# Substitutions in a minibinder against a BolA family protein

The target was a BolA family protein: MTIDEIKNKIESGLPDSKVTILDPYKDGVHIKAIVIYKGFEGKSILEQHRMVYETLKEELKQEVHALALETRIQE

The starting binder had the sequence: GPERERIMRALRRELRRLVREFAEESGTPRARRLLAAAEFMLRNSPNAIYDVYYLGIYNFPDDPEFVRRLNEIAERIESQ

Computed backbone of the complex, before any changes:
């Protein structure tokens, strides 16, 4: 699964979110995602991370990715 | 404060230990990849404790004992 596919999956599952994917080692395995989404308001950090991982659940069953999340309500 | 941060560091160590034990007991390539990913994330991100938890849940949903232990750590994280 490519970085663009990861970004598209998250954005599709969290409509109106803004997603930035970083791959600092250029290996497609060690990925950081910054997800800005108003729907995170009122939710714990654990729940915010769950909401993102749910958009990728089928892909995560197929392969292990080191996906480090940073979730934000606003820019 | 300092007490909350100390507890969170202890929970990170517990989570790392749980994943290491799971990988050693399982002995599968997938479990070893989970451990490698967890060690990378925990070393390189302050929020990685949440990410390691979900990586464990989504990669091994059918291991009830591992899921149970992961959930116990998550509950303790949430109480901080």

The structures and binding effects described here, however plausible, were computed rather than measured.

## Design 1: Asp51Ser

Serine replaced Asp51 in binder helix 3, which hydrogen-bonded to target His49, Tyr53 and the Leu69 backbone and packed against Tyr53, Ala68 and Leu69. No appreciable effect on affinity was predicted, and the starting binder remained the working design. Serine gave up some packing but kept all three hydrogen bonds, suggesting that they mattered more than the negative charge.

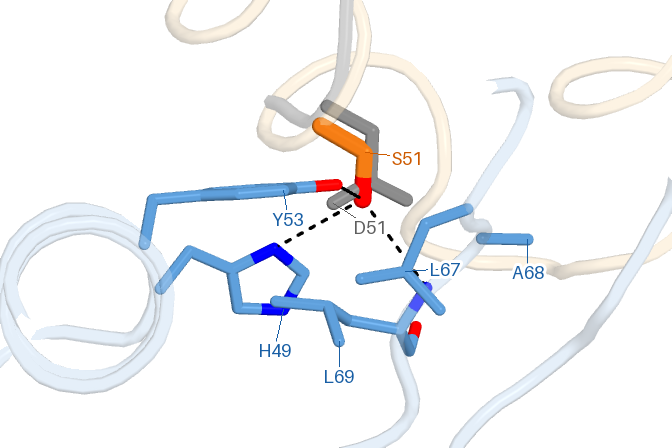
Asp51Ser, with the old side chain in gray, the new one in orange, and target residues including His49, Tyr53 and Leu69 in blue. Dashes in these pictures mark polar contacts in a single prediction; the description keeps to bonds found in a majority of the models.

## Design 2: Tyr58Ile

Binder Tyr58, in helix 3, lay against target Tyr53, Lys57 and Leu60 and hydrogen-bonded to Glu54. With isoleucine swapped in, predicted binding became far stronger, and this became the working design. Ile58 touched target Tyr53, Leu60 and Lys61. A compact, branched hydrocarbon probably fitted this helical surface well enough to outweigh the lost hydrogen bond.

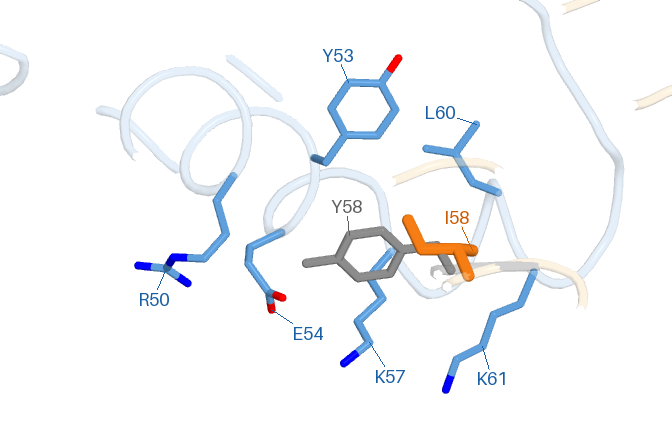
Tyr58Ile beside target Tyr53, Glu54, Lys57, Leu60 and Lys61.

## Design 3: Met41Trp

Met41, in binder helix 2, rested on the target strand from Ala66 to Ala68. There was reason to expect that tryptophan would leave binding much as it was, and it was not retained. The indole reached additionally to target Tyr25, His30 and Ile31, and a hydrogen bond formed to the Ala66 backbone. Losses elsewhere, including the bond from binder Asp51 to target His49, may have offset these gains.

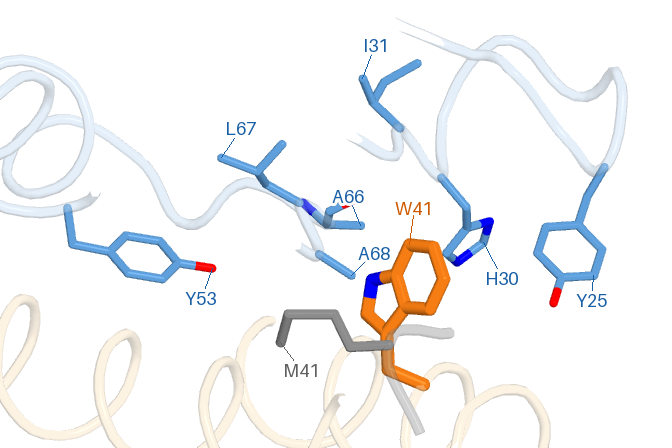
Met41Trp with target Tyr25, His30, Ile31 and Ala66 to Ala68.

## Design 4: Ala37Leu

Ala37, in binder helix 2, touched only target Ala66. The binder bearing leucine here was predicted to perform like the working design, which stayed unchanged. Leu37 covered target Val64, His65 and Ala66, while binder Phe40 and Met41 each lost a strand contact. The added bulk apparently redistributed packing without improving it.

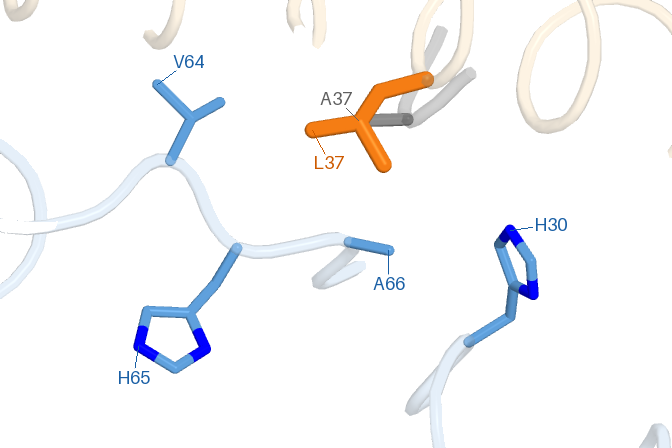
Ala37Leu near target Val64, His65 and Ala66.

## Design 5: Asp51Arg

Arginine replaced binder Asp51, then hydrogen-bonded to target His49 and the Leu69 backbone. This variant had far lower predicted affinity than the working design and was set aside. No reliable bound arrangement emerged. A long, positive side chain probably could not fit a polar site that had accepted aspartate and serine.

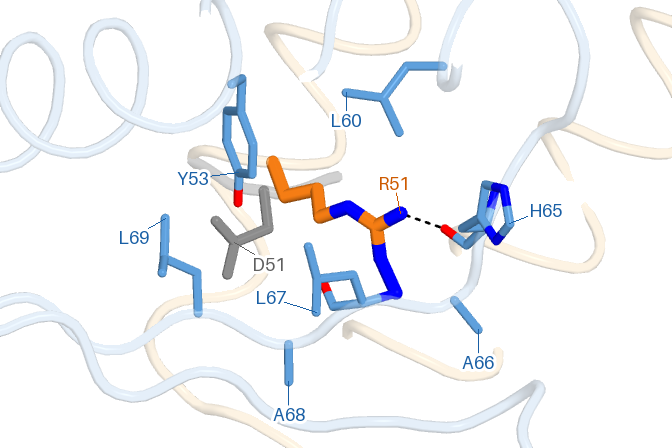
Asp51Arg with target Tyr53, Leu60 and His65 to Leu69.

## Design 6: Ala37Gln

Glutamine replaced binder Ala37, whose methyl group sat against target Ala66. The predicted effect on affinity was strongly detrimental, so alanine stayed. Gln37 hydrogen-bonded to the backbone of target Val64 and His65, but binder Arg30 and Tyr54 lost their bonds to the backbone of target Lys61 and Leu46, respectively. Since leucine had been tolerated, size alone was an unlikely cause; satisfying the polar amide may have shifted the interface.

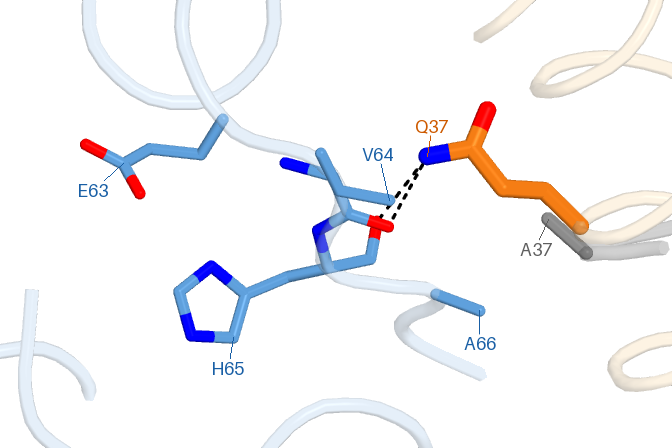
Ala37Gln beside target Glu63 to Ala66.

## Design 7: Arg43Phe

Arg43, in binder helix 2, only grazed target Tyr25. Swapping in phenylalanine gave a weaker predicted binder, and the substitution was dropped. The ring found no lasting partner on the target. The contacts did not explain the decline, although leaving a hydrophobic group exposed in place of a charge could have contributed.

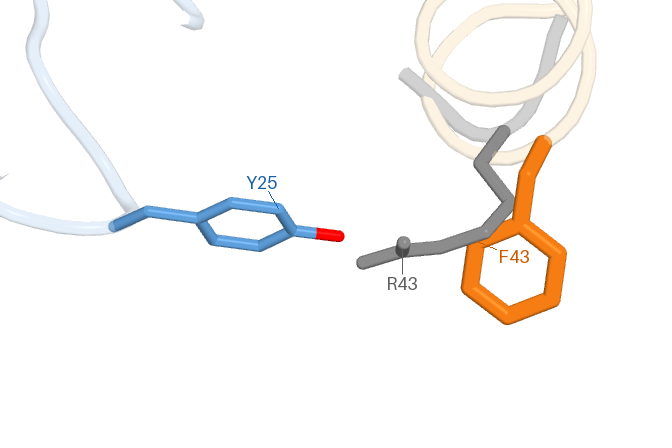
Arg43Phe near target Tyr25.

## Design 8: Tyr54Leu

Tyr54, in binder helix 3, packed against target Leu46, His49, Arg50 and Tyr53 and hydrogen-bonded to the Leu46 backbone. There was reason to expect that leucine would make binding far stronger, and it joined Ile58 in the working design. Leu54 kept all four packing partners without the hydrogen bond. Binder Ser45, Leu55 and Asn59 also gained contacts, suggesting that the smaller side chain let the surfaces settle together.

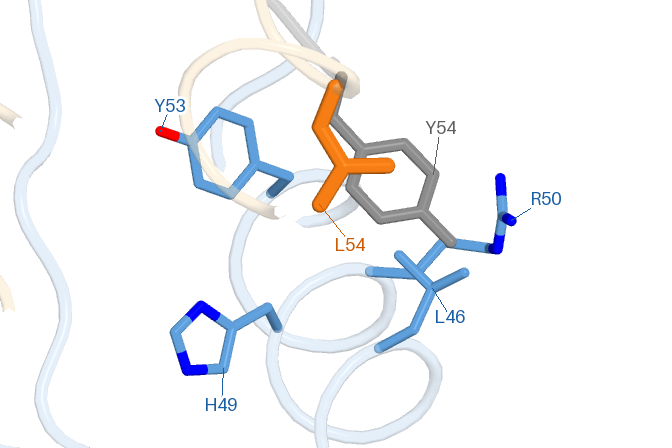
Tyr54Leu against target Leu46, His49, Arg50 and Tyr53.

## Design 9: Asp51His

Binder Asp51 now hydrogen-bonded to target His49 and the Leu69 backbone and, through its own backbone, to target Tyr53. The binder bearing histidine here was predicted to fall far short of the working design and was discarded. Its placement on the target could not be modelled with confidence. Although histidine can form hydrogen bonds, its rigid ring was probably too large for this site.

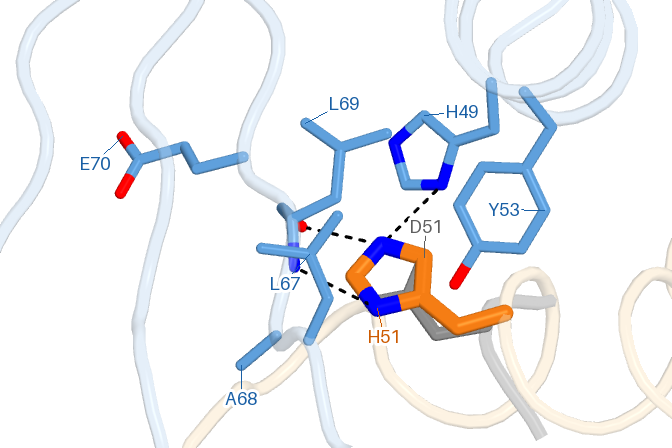
Asp51His among target His49, Tyr53 and Leu67 to Glu70.

## Design 10: Asn59Leu

Leucine replaced Asn59 in binder helix 3, a hydrogen-bond partner of the target Leu60 backbone. The variant's computed affinity resembled that of the working design, and asparagine was kept. Leu59 packed against target Val64, while binder Leu55 and Ile58 each lost a contact. The new nonpolar packing seemed roughly to balance these losses and the missing hydrogen bond.

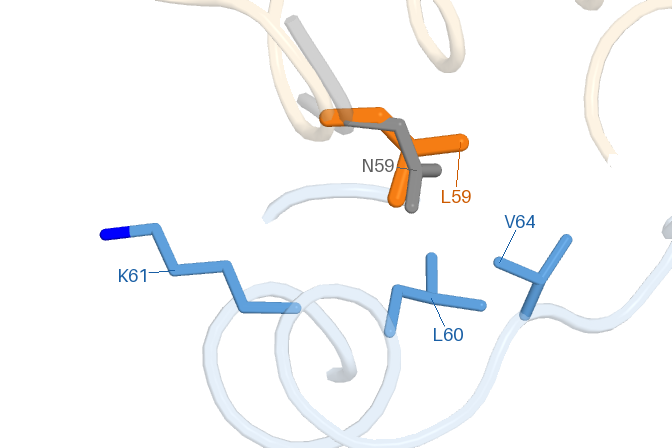
Asn59Leu with target Leu60, Lys61 and Val64.

## Design 11: Ala36Asp

Aspartate replaced Ala36 in binder helix 2, which had no persistent contact with the target. The expected effect on affinity was negligible, and the substitution was not carried forward. Asp36 formed a hydrogen bond to target His30. At the rim of an interface such a bond competes with water, which may explain why it added so little.

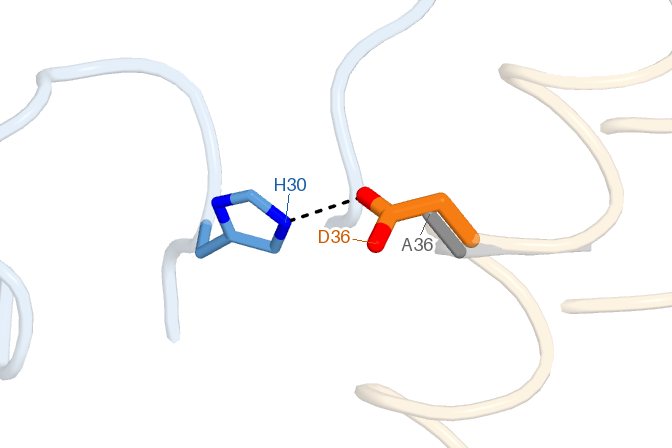
Ala36Asp near target His30.

## Design 12: Met41Phe

Binder Met41 still lay along target Ala66, Leu67 and Ala68. With phenylalanine in its place, predicted binding ended up far weaker, so methionine remained. Phe41 touched the same residues, but binder Ser45 lost its packing against target Ala68, and binder Leu55 and Asn59 lost their contacts with target Leu60. The larger tryptophan had been tolerated in an earlier working design, so bulk alone was a poor explanation. A rigid ring may have disturbed the fit without supplying tryptophan's compensating contacts.

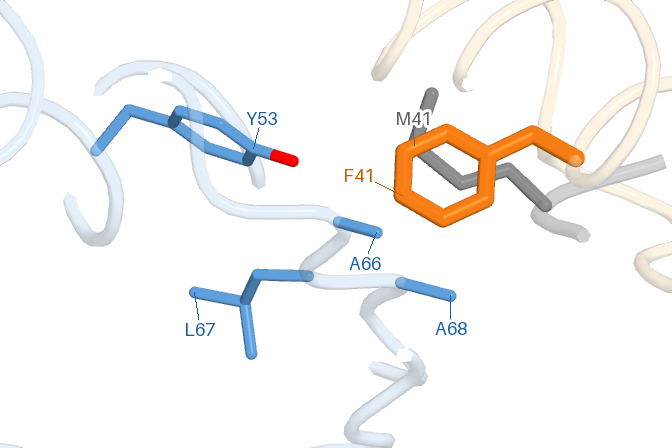
Met41Phe beside target Tyr53 and Ala66 to Ala68.

## Design 13: Asn44Gln

Asn44, in binder helix 2, hydrogen-bonded through its backbone to target Lys32. Glutamine was expected to make binding neither stronger nor weaker, and it was not adopted. Gln44 packed against target Ala68, while binder Ser45 lost its contacts with target Ala68 and Leu69. The longer side chain appeared merely to take over some of its neighbour's role.

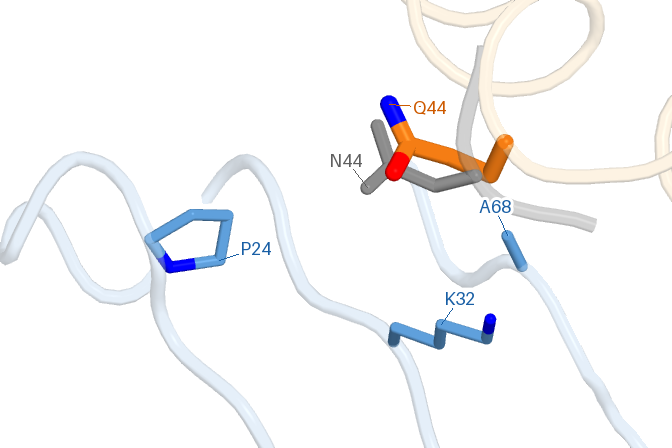
Asn44Gln with target Pro24, Lys32 and Ala68.

## Design 14: Asn44Met

Methionine next replaced binder Asn44, the backbone partner of target Lys32. The binder bearing it matched the working design in predicted affinity, and asparagine again stayed. Met44 also reached target Ala68 at the expense of binder Ser45. The agreement between an amide and a thioether suggested that polarity mattered little here.

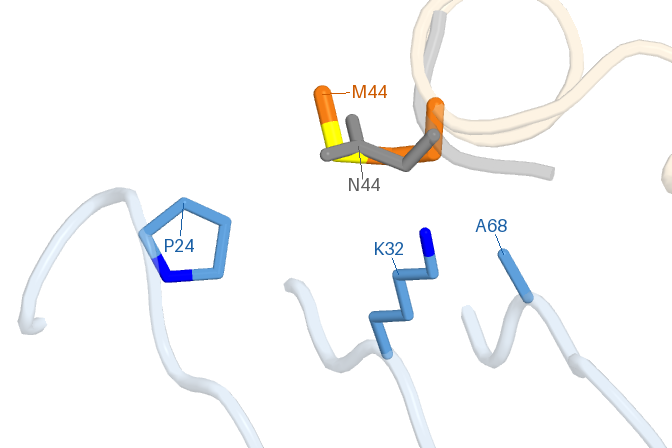
Asn44Met near target Pro24, Lys32 and Ala68.

## Design 15: Phe40Thr

Threonine replaced Phe40 in binder helix 2, whose ring spanned target Pro24, Tyr25, His30, Ile31, Ala66 and Ala68. The variant's modelled affinity was similar to that of the working design, which kept phenylalanine. Thr40 touched only target His30. New hydrogen bonds elsewhere, including one from binder Asn44 to target Tyr25, may have compensated, or the ring may have contributed less than its broad footprint implied.

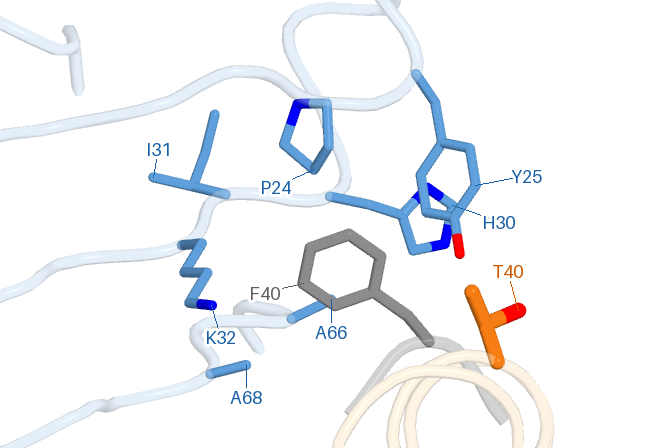
Phe40Thr with target Pro24, Tyr25, His30, Ile31, Ala66 and Ala68.

## Design 16: Ile77Ala

Alanine replaced Ile77 in binder helix 4, which made no sustained contact with the target. The predicted effect on affinity was beneficial, and Ala77 entered the working design. Alanine did not engage the target either, so direct contacts offered no explanation. An indirect effect on the packing of the binder's own helices was possible.

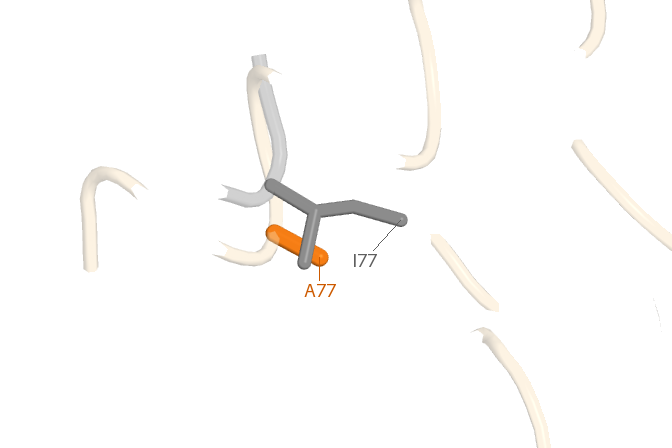
Ile77Ala, with no target residue close enough to be drawn.

## Design 17: Asp51Tyr

Binder Asp51 still held its hydrogen bonds to target His49, Tyr53 and Leu69. Exchanging it for tyrosine left a far weaker predicted binder, and aspartate was retained. The complex had no dependable modelled geometry. As with arginine and histidine, the likeliest cause was a large side chain crowding a confined polar site.

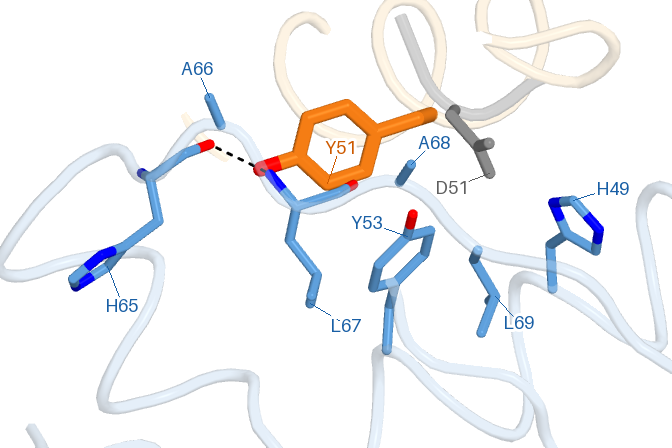
Asp51Tyr among target His49, Tyr53 and His65 to Leu69.

## Design 18: Glu78Ala

Glu78, in binder helix 4, leaned on target Leu46. There was little reason to expect alanine to alter binding, and the working design stood. Ala78 no longer reached the target, implying that this contact between a charged side chain and a hydrophobic one had been worth little.

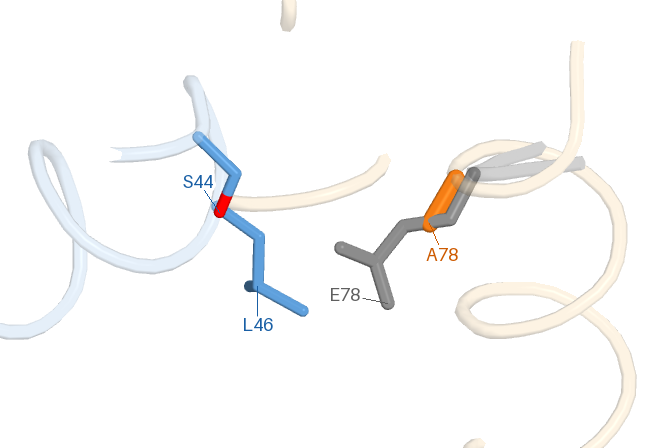
Glu78Ala near target Ser44 and Leu46.

## Design 19: Leu55Tyr

Leu55, in binder helix 3, packed against target Tyr53 and Leu60. The binder bearing tyrosine was predicted to perform about as well as the working design, and leucine stayed. Tyr55 kept target Leu60 and exchanged Tyr53 for His65, to whose backbone it also hydrogen-bonded. This position apparently had room for a ring, with new contacts balancing the old.

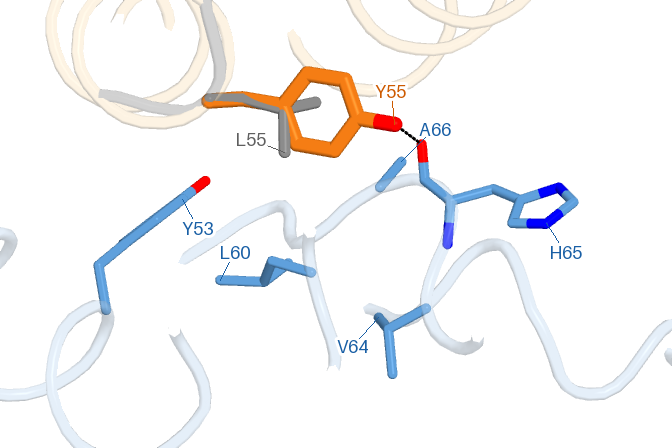
Leu55Tyr beside target Tyr53, Leu60 and His65.

## The final design and the target's preferences

The best design combined Tyr58Ile, Tyr54Leu and Ile77Ala. It had a confidently modelled interface and was predicted to bind far better than the starting binder.

Its sequence was: GPERERIMRALRRELRRLVREFAEESGTPRARRLLAAAEFMLRNSPNAIYDVYLLGIINFPDDPEFVRRLNEIAERAESQ

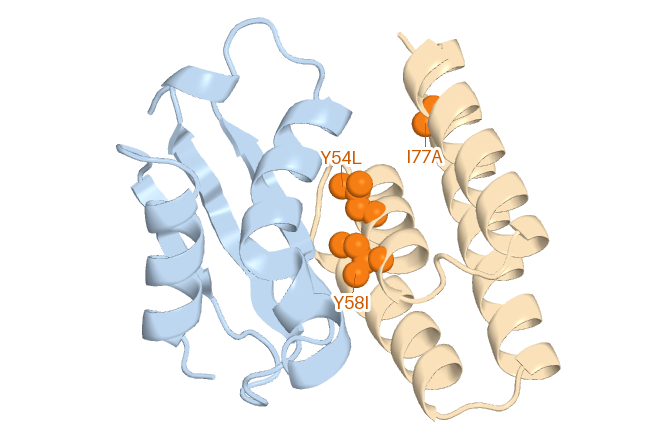
The final complex, with the target in pale blue, the binder in pale orange, and side chains that differ from the start as orange spheres.

The predictions favored, above all, branched aliphatic side chains where binder helix 3 met the target's helical surface: leucine at binder position 54 against target Leu46, His49, Arg50 and Tyr53, and isoleucine at 58 against target Tyr53, Lys57, Leu60 and Lys61. Tyrosine fared far worse at both despite its hydrogen bonds. Binder position 51 called for a short polar residue, aspartate or serine, able to bond to target His49 and the Leu69 backbone. Arginine, histidine and tyrosine were all strongly disfavored there.

Along the target strand from Ala66 to Ala68, the predictions favored alanine or leucine over glutamine at binder position 37, and methionine at 41, where tryptophan was tolerated but phenylalanine was not. Away from the centre of the interface, they preferred arginine to phenylalanine at binder position 43 and alanine to isoleucine at 77. Binder positions 36, 40, 44, 55, 59 and 78 accepted the substitutions tried with little change. Overall, predicted binding to this target appeared to depend more on side chains of fitting size and shape than on additional contacts or hydrogen bonds.